# Reworking a Nanobody Against Ribosomal Protein bL21

The target is the large ribosomal subunit protein bL21 from Candidatus Woykebacteria.

Target sequence: MKYAVIRTGGKQYKVMEGQTLVIEKVDVEKEKPIEFDQVLLLVEDDKAKIGQPILEAKVKAKVIDHIKGEKIDVFKYKAKTGYHRKIGHRQNLTKVQIEKIG

Starting nanobody, numbered sequentially along the chain: QVQLVESGGGLVQAGGSLRLSCTASGYTLSDALVAWYRQAPGKERELVAAITSSGRTIYADSVKGRFTISRDNTKNTVSLQMDSLKPEDTAVYYCNALDDDAEYDGSLEFWGQGTQVTVSS

Structure prediction before any mutation:
């Protein structure tokens, strides 16, 4: 299993090839490629690499859409936790699909 | 609500040891990638050590051989044993947990408040 930890928009994300995720807004048009250069950690089946401070590996993705966060306060539970998440007031967000790690 | 609480920081002479602990409440760490970051005054926060859910450990070159990260899922705790401490290790140390968020198409990320480690020469 291969995944990376990237930093973008002041946040860290655990990402895998083929994954769709929502991140802080990036200024890239819908349907266009984007590259994440701040790769902090790369984990592969039999090895792992840590950035010092960042790795030279890059994460390539495609912008799927730009969306706004929900207006309402929503509590969400993850099955194994008591986690509650309050979604902020109309954040500008970007949905991306991870195409290639490394 | 989810909290990560770091403990074990303090003042120590060079060559000494400290053991940091990160305990989660409201969240089970067993499936998370847990990492220790540190931030010295005037510097960016840097990743120091990480432990995967399967137990694989990763260390920055500057701490390899001196620091040991470990996981105790029965206590919902991740620890960083820091040996042979140097003044350059002086920083605020932060615990970070990353997990998948299947309901949000993304990652769950949690930070602790930080614990100060000061290594005197």
């Amino acid at each position: 299993m291969k995944y990376a930890v990237i930093r973008t928009g002041g946040k860290q994300y655990k990402v895998m090839e083929g994954q769709t995720l929502v991140i802080e807004k990036v200024d890239v048009e819908k349907e266009k490629p984007i590259e994440f250069d701040q790769v902090l950690l790369l984990v592969e089946d039999d090895k792992a690499k840590i950035g010092q401070p960042i790795l030279e590996a890059k994460v390539k993705a495609k912008v799927i859409d730009h969306i706004k966060g929900e207006k309402i306060d929503v509590f969400k539970y993850k099955a194994k936790t008591g986690y509650h998440r309050k979604i902020g007031h109309r954040q500008n967000l970007t949905k991306v699909q991870i195409e290639k790690i490394g | 609500q989810v909290q990560l609480v770091e403990s074990g920081g303090g003042l120590v002479q060079a060559g000494g040891s400290l053991r940091l602990s990160c305990t989660a409440s409201g969240y089970t760490l067993s499936d998370a990638l847990v990492a220790w970051y540190r931030q010295a005054p005037g510097k960016e926060r840097e990743l120091v050590a990480a432990i995967t859910s399967s137990g694989r450990t990763i260390y920055a070159d500057s701490v390899k051989g001196r620091f040991t990260i470990s996981r105790d899922n029965t206590k919902n705790t991740v620890s960083l044993q820091m040996d042979s401490l140097k003044p350059e290790d002086t920083a605020v140390y932060y615990c970070n947990a990353l997990d998948d968020d299947a309901e949000y198409d993304g990652s769950l990320e949690f930070w602790g408040q930080g614990t100060q480690v000061t290594v005197s020469s």

All structures and binding outcomes here come from computation, not from measurement.

## D100W

What happens when binder Asp100, in CDR3, becomes a large aromatic Trp? Predicted binding is essentially unchanged, so the parent sequence stays. Asp100 forms a salt bridge with target Lys14; Trp100 gives that up and packs against target Gln19 instead. The new packing may roughly offset the lost charge pair.

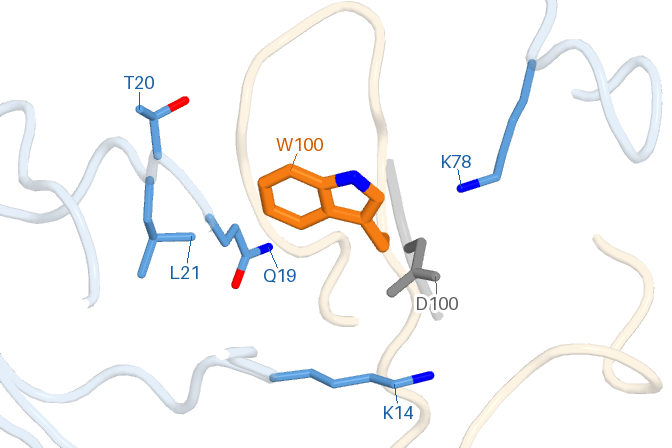
Close-up of D100W, with the old side chain gray, the new one orange and the target's Lys14, Gln19, Thr20, Leu21 and Lys78 blue. Each close-up shows one of several predicted models, with close polar atoms joined by dashes; the text counts only contacts that most of the models share.

## L33F

Binder Leu33 sits in CDR1, against target Leu41. Does a bigger, aromatic Phe do the job there? Predicted binding is much reduced, and the parent sequence is kept. The model finds no placement it trusts for this design, so there are no new contacts to compare. The extra bulk of Phe may be hard to accommodate.

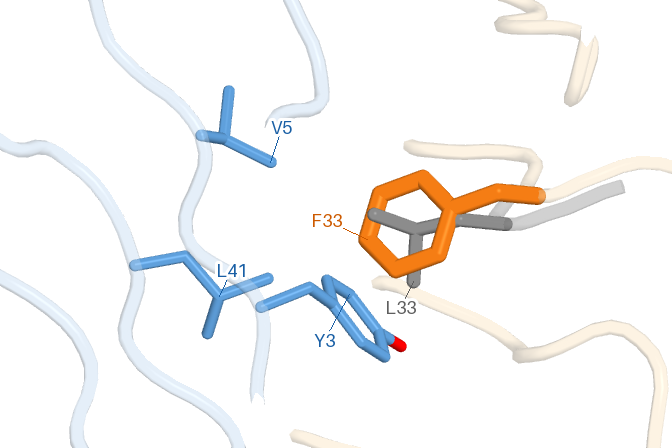
Close-up of L33F with target residues Tyr3, Val5 and Leu41.

## L98D + S107R

Can two CDR3 positions of the binder take charged side chains, Asp at 98 and Arg at 107? Predicted binding falls heavily, and the swaps are dropped. In the parent sequence, Leu98 packs on target Val5 and Gln12, while Ser107 packs on target Tyr13 and its side chain hydrogen-bonds to the backbone of Lys14. The new design has no reliable pose. Arg107 would bring positive charge near the positive Lys14, a possible cost, but the two swaps can't be separated.

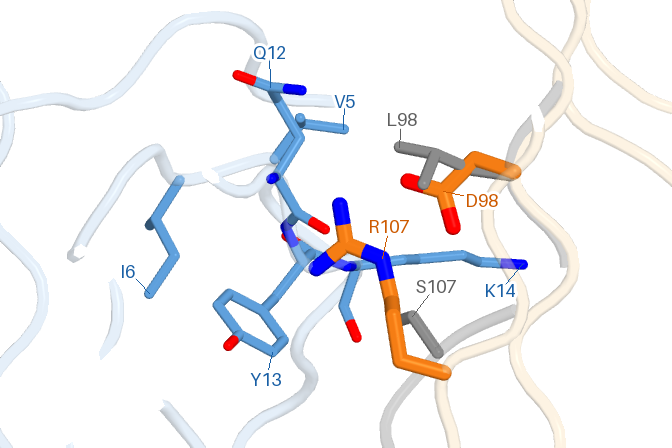
Close-up of S107R and L98D, the variant laid onto the earlier design's pose, with target residues Val5, Ile6, Gln12, Tyr13 and Lys14.

## L33P + Y104S + L108H

What if Leu33 becomes Pro while, in CDR3, Tyr104 becomes Ser and Leu108 becomes His? This design is predicted to bind far less well, and the parent sequence carries on. Before the swaps, Leu33 packs on target Leu41, Leu108 packs on target Tyr83, and Tyr104 makes only light contact with target Val22 and Lys76. Afterward the model can't place the binder with confidence. Lost nonpolar surface at 33 and 108 may contribute, though no single swap can be blamed.

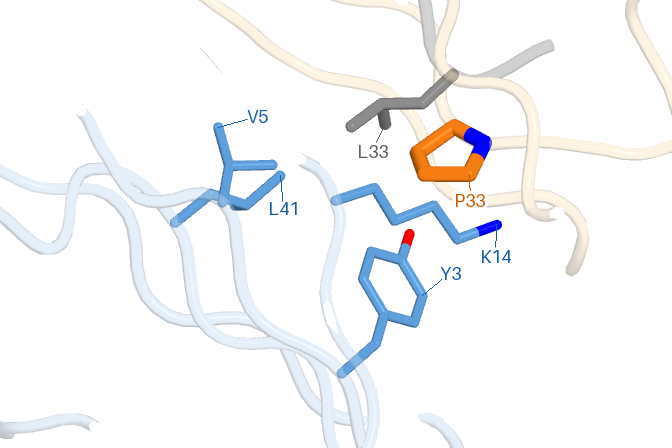
Close-up of L33P with target residues Tyr3, Val5, Lys14 and Leu41.

## A50L + T52P + E103K

How does the binder respond to Leu at 50 and Pro at 52, both in CDR2, plus Lys at 103 in CDR3? Predicted binding is reduced, and the parent sequence remains. Ala50 only brushes target Leu41, Thr52 packs on target Val43, and Glu103 has no lasting contact with the target. With no dependable pose for the new design, the contacts can't say which swap does the harm.

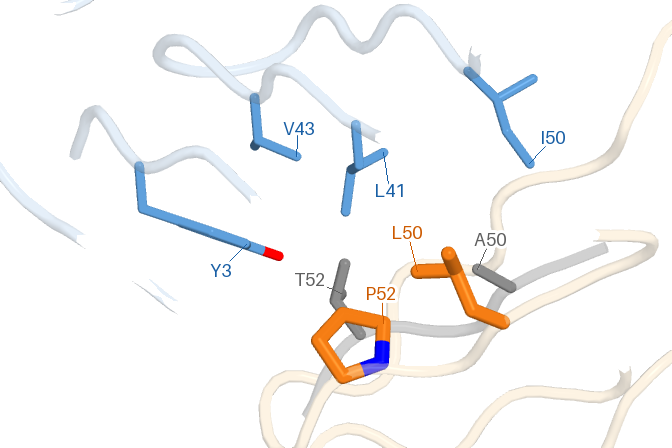
Close-up of A50L and T52P with target residues Tyr3, Leu41, Val43 and Ile50.

## R56L

Binder Arg56, in CDR2, lies beside target Asp45, Asp46 and Lys47. Should a charged side chain there give way to a nonpolar Leu? Predicted binding is greatly improved, and this design becomes the new parent sequence. Arg56 loses its side-chain hydrogen bond to the backbone of Asp45, yet Leu56 still packs on Asp46 and Lys47. A nonpolar side chain may make this packing without the cost of burying a charge.

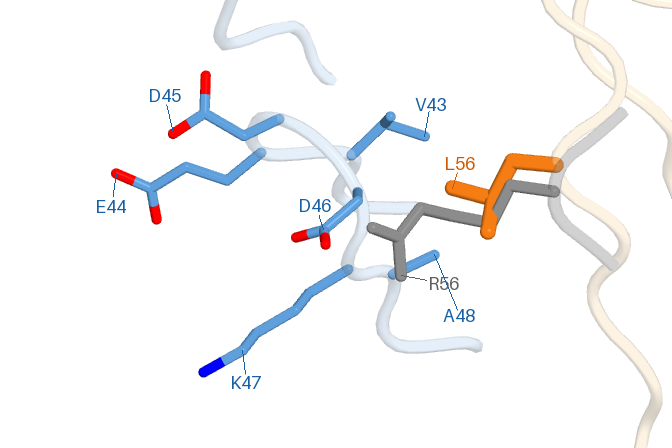
Close-up of R56L with target residues Val43, Glu44, Asp45, Asp46, Lys47 and Ala48.

## L33I + S107V

Are close relatives tolerated, with Ile for Leu33 and Val for Ser107? Predicted binding drops sharply, and neither swap is carried forward. Ile33 leaves target Leu41 and packs on target Tyr3. Val107 packs on target Tyr13 but loses the side-chain hydrogen bond to the backbone of Lys14, which a nonpolar side chain can't make. Nearby, Thr52 also loses its packing on Val43. The two swaps share the blame.

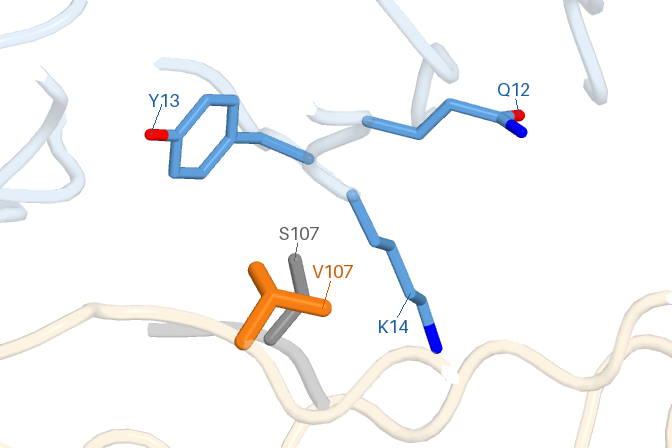
Close-up of S107V, the old binder laid onto the new pose, with target residues Gln12, Tyr13 and Lys14.

## L98H

Leu98 packs on target Val5, Gln12 and Lys14. Could His, more polar and still sizeable, replace it? Predicted binding is much reduced, so Leu98 stays. His98 touches Gln12, Tyr13 and Lys14 but no longer Val5, and the whole pose shifts. Two hydrogen bonds vanish with it: Asp105 backbone to Val22 backbone, and Glu109 side chain to Gln12 backbone. The more polar ring may simply suit Val5 less well than Leu does.

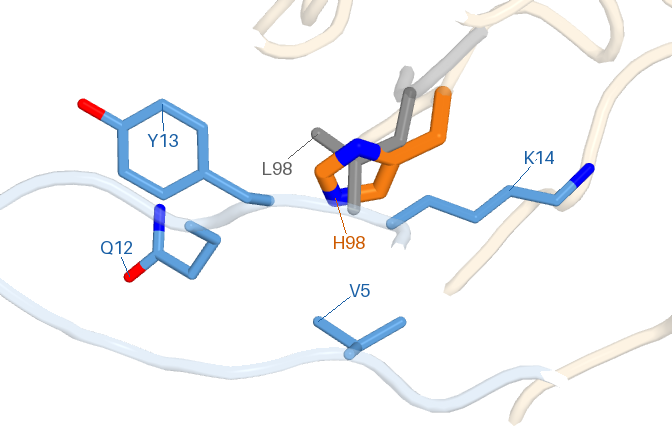
Close-up of L98H with target residues Val5, Gln12, Tyr13 and Lys14.

## D31K + L56R

What does Arg do at position 56 now, when Asp31 in CDR1 also becomes Lys? Predicted binding is reduced, and the parent sequence holds. Residue 31 has no steady contact with the target either way. Arg56 gains a side-chain hydrogen bond to the backbone of Asp46 and still packs on Asp46 and Lys47, but Thr52 loses its packing on Val43. The cost of burying a charge may again outweigh the added bond, although D31K could play a part.

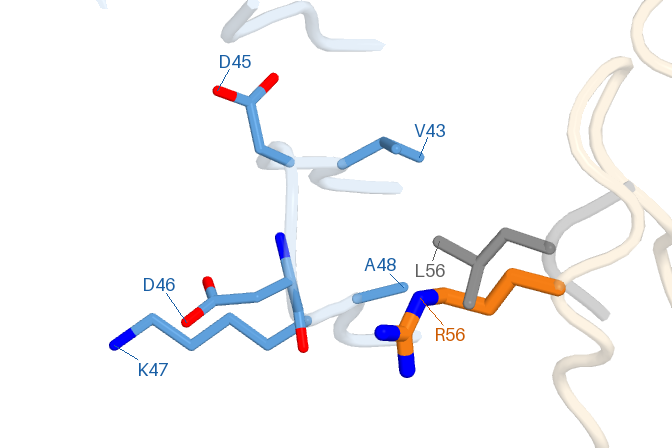
Close-up of L56R with target residues Val43, Asp45, Asp46, Lys47 and Ala48.

## D105M + E109D

In CDR3, can Asp105 become a nonpolar Met while Glu109 becomes the shorter acid Asp? Predicted binding is improved, and the design becomes the parent sequence. Met105 gives up a salt bridge with target Lys95 but keeps the backbone-to-backbone hydrogen bond with Val22. Asp109 retains Glu109's hydrogen bonds to Gln12 and its packing there. Binder Tyr37 and Asn96 now hydrogen-bond to Gln12 too, which may outweigh the lost salt bridge. The credit belongs to the pair.

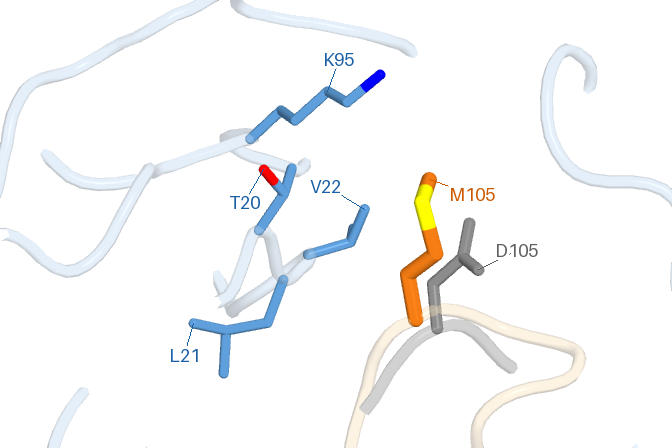
Close-up of D105M, the old binder laid onto the new pose, with target residues Thr20, Leu21, Val22 and Lys95.

## L56N + I58L

Would CDR2 work with a small polar Asn at 56 and Leu in place of Ile58? Predicted binding is much reduced, and the parent sequence stands. Leu56 packs on target Asp46 and Lys47, whereas Asn56 only grazes Asp45 and Asp46. Leu58 keeps Ala48 and adds Leu41 and Lys49, but loses Ile50. Asn56 probably offers too little nonpolar surface, though I58L may also contribute.

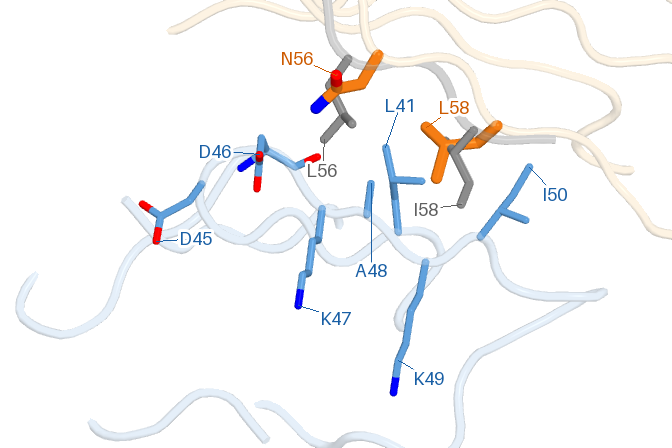
Close-up of I58L and L56N with target residues Leu41, Asp45, Asp46, Lys47, Ala48, Lys49 and Ile50.

## Y59F + D100L

What if Tyr59 in CDR2 loses its hydroxyl, as Phe, and Asp100 becomes Leu? This design shows reduced predicted binding and is set aside. Residue 59 touches target Ile50 lightly in both versions. Leu100 still packs on target Lys14 but can't form Asp100's salt bridge. That loss is a tempting explanation, yet D100W loses the same bridge without a predicted penalty, so the contacts leave the matter open.

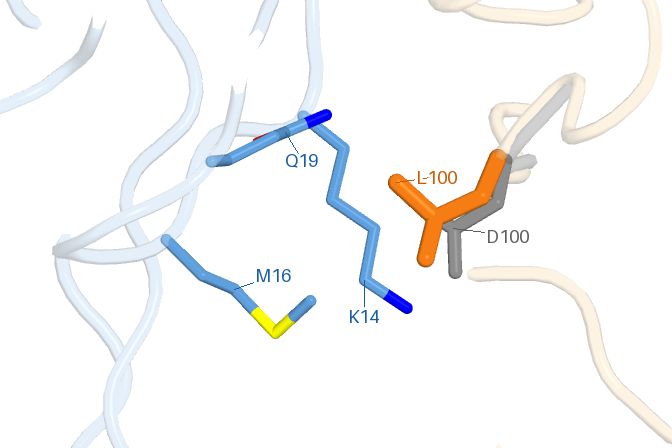
Close-up of D100L with target residues Lys14, Met16 and Gln19.

## T57P

Thr57, in CDR2, has no steady contact with the target. Does a rigid Pro matter there? Predicted binding is about the same, and the parent sequence is retained. Pro57 has no steady contact either, which fits the flat result.

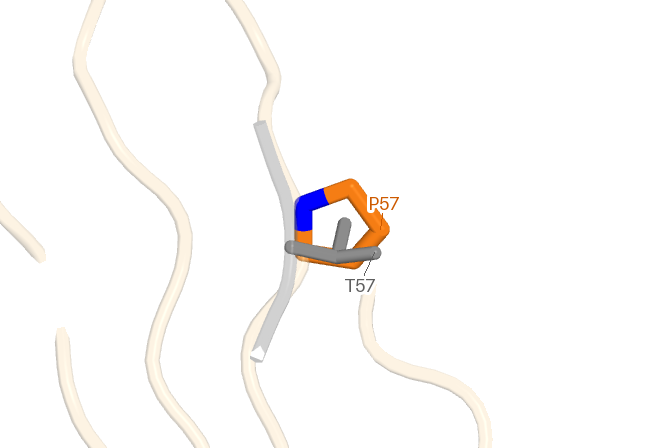
Close-up of T57P, where no target residue is close enough to be drawn.

## T57P + D100S + Y104R

Now Pro57 is combined with two CDR3 swaps: Ser for Asp100 and Arg for Tyr104. How does the trio fare? Predicted binding is improved, and all three swaps enter the parent sequence. Ser100 barely meets target Lys14, and the salt bridge there is gone. Tyr104 had packed on target Val74 and Arg85; Arg104 instead forms a salt bridge with target Glu70. That pairing of opposite charges may help. T57P alone changes little, but D100S and Y104R are not tested apart.

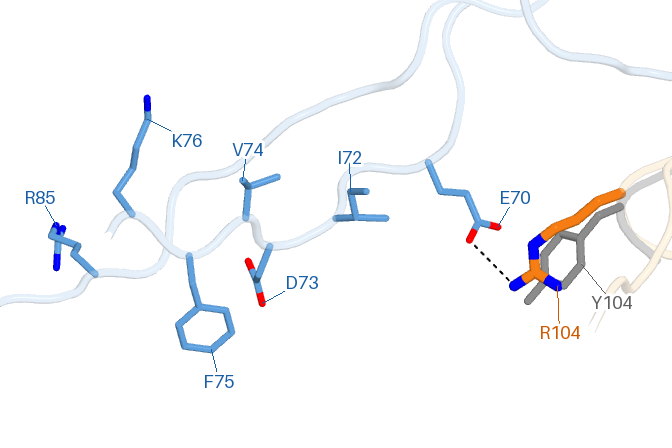
Close-up of Y104R with target residues Glu70, Ile72, Asp73, Val74, Phe75, Lys76 and Arg85.

## L56Y + N96R

Can the binder carry larger side chains at two contact points, Tyr at 56 and Arg at 96 in CDR3? Predicted binding is much reduced, and the parent sequence is unchanged. Leu56 packs on target Asp46 and Lys47, and Asn96 hydrogen-bonds to target Gln12. The model offers no trustworthy pose for the replacements. Added bulk may be a problem, but at which position remains unknown.

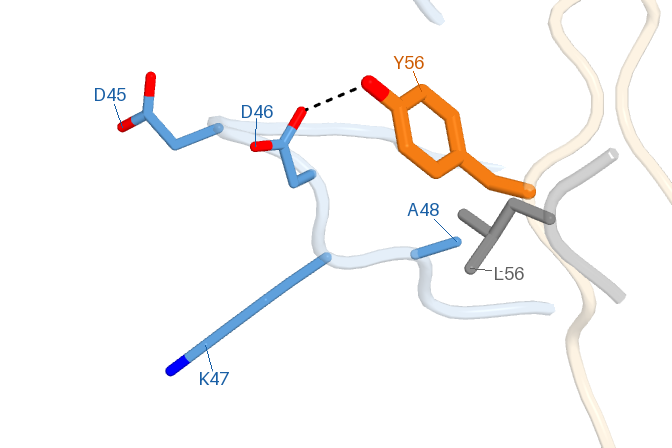
Close-up of L56Y with target residues Asp45, Asp46, Lys47 and Ala48.

## L33N + S100D + R104T

What follows from a polar Asn at 33, a return to Asp at 100, and Thr at 104? Predicted binding is reduced, and none of the three is adopted. Asn33 hydrogen-bonds to and packs on target Tyr3, but leaves Leu41. Asp100 makes only light contact with Lys14, Met16 and Gln19. Uncharged Thr104 can't keep the salt bridge with Glu70, a likely part of the loss, though the swaps are not separated.

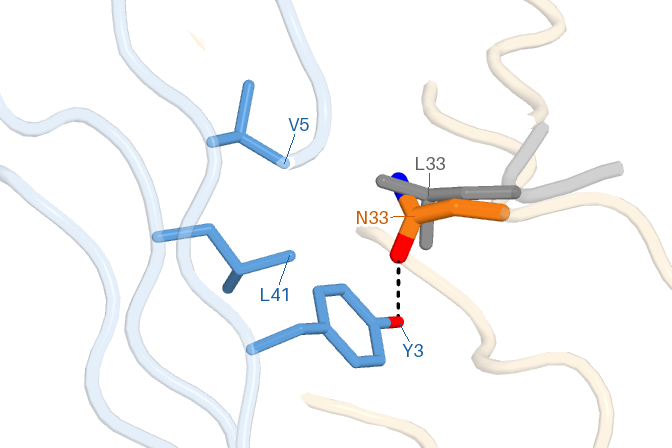
Close-up of L33N with target residues Tyr3, Val5 and Leu41.

## L56I + L98I + D109E

How interchangeable are similar side chains: Ile for Leu at 56 and 98, and Glu for Asp at 109? Predicted binding is much reduced, and the parent sequence stays. Ile56 keeps Asp46 but loses Lys47. Ile98 keeps Gln12 and Lys14 but loses Val5 and Tyr13. Glu109 loses its side-chain hydrogen bond to the backbone of Gln12. The different shape of Ile may fit less well, but the shares can't be divided.

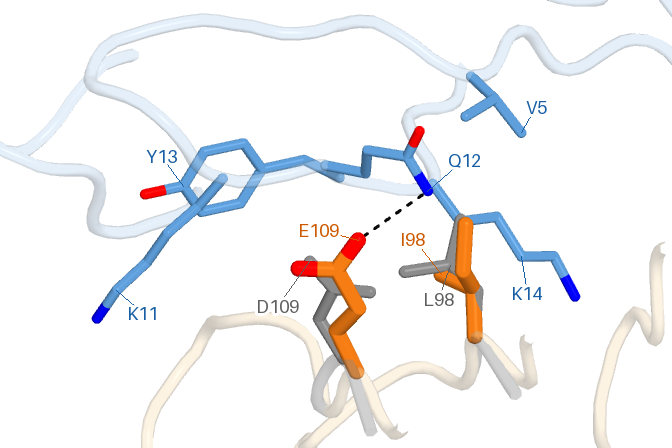
Close-up of L98I and D109E with target residues Val5, Lys11, Gln12, Tyr13 and Lys14.

## N96D

Asn96 hydrogen-bonds to target Gln12. Does Asp, nearly the same size but negatively charged, serve as well? Predicted binding is much reduced, so Asn96 is kept. Asp96 only skims Gln12, Tyr37 swaps its hydrogen bond to Gln12 for packing, and Arg104 loses its salt bridge with Glu70. The added charge seems to be unwelcome here.

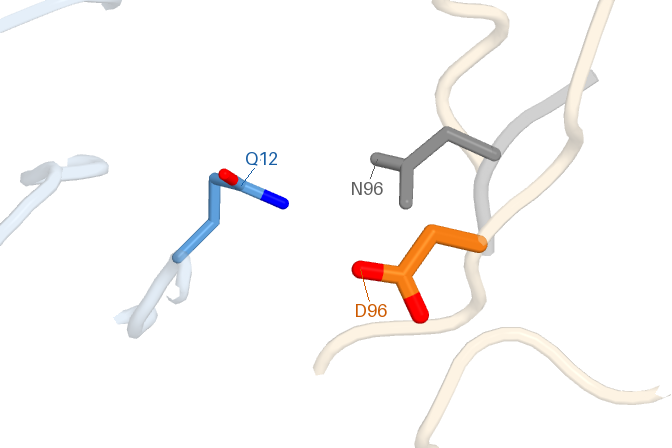
Close-up of N96D with target residue Gln12.

## I58L

On its own, does Leu match Ile58 in CDR2? Predicted binding is reduced, and Ile58 remains. Both side chains pack on target Leu41, Ala48 and Ile50, so the listed contacts don't explain the loss. A subtle difference in fit between the two shapes is possible.

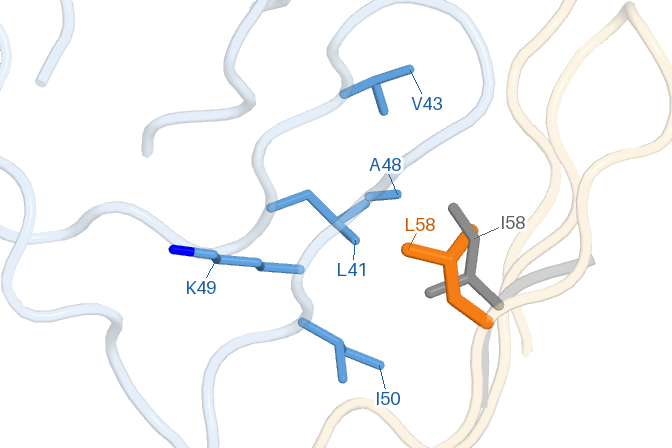
Close-up of I58L with target residues Leu41, Val43, Ala48, Lys49 and Ile50.

## The sequence left standing

The best design carries R56L + T57P + D100S + Y104R + D105M + E109D, and its predicted binding is far better than the starting nanobody's.

Final nanobody sequence: QVQLVESGGGLVQAGGSLRLSCTASGYTLSDALVAWYRQAPGKERELVAAITSSGLPIYADSVKGRFTISRDNTKNTVSLQMDSLKPEDTAVYYCNALDSDAERMGSLDFWGQGTQVTVSS

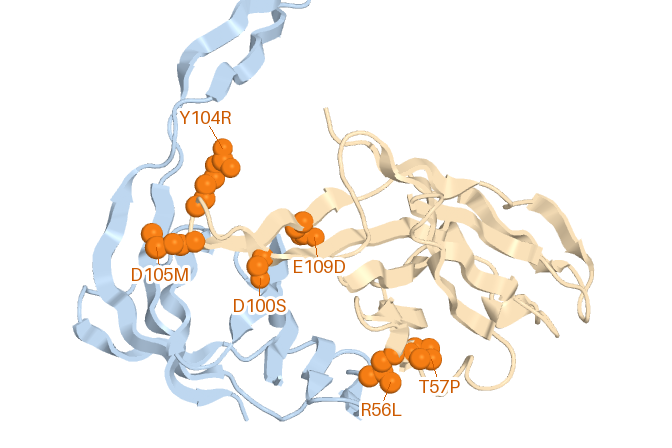
The whole final complex, with the target pale blue, the binder pale orange and the side chains that differ from the start shown as orange spheres.

## What this target wants from a binder

The predictions favor nonpolar side chains of a particular shape along the target's Leu41 to Ile50 stretch. Leu33 meets Leu41, Ile58 covers Leu41, Ala48 and Ile50, and Leu56 packs on Asp46 and Lys47. Phe at 33 and Leu at 58 each lower predicted binding alone. At 56, Leu clearly beats Arg; Asn, Tyr and Ile also fare poorly there, but only alongside other swaps.

Around target Val5 and Gln12, the predictions favor Leu98 for packing, with His a clear loss by itself. They also favor neutral Asn96, and an acid at 109 to hydrogen-bond with Gln12. Asp109 looks preferable to Glu, though that swap is never isolated. Ser107, which bonds to the backbone of Lys14, is best left alone on present evidence, again only from combined swaps.

Met105, beside Thr20, Val22 and Lys95, and Arg104, paired with Glu70, both arrive in improved combinations, so their individual worth is unproven. Position 57 tolerates change, and position 100 accepts Trp without loss, so its salt bridge with Lys14 appears dispensable. The main things to avoid are charge at 96, polar replacements at 98, and the assumption that a look-alike side chain will fit equally well.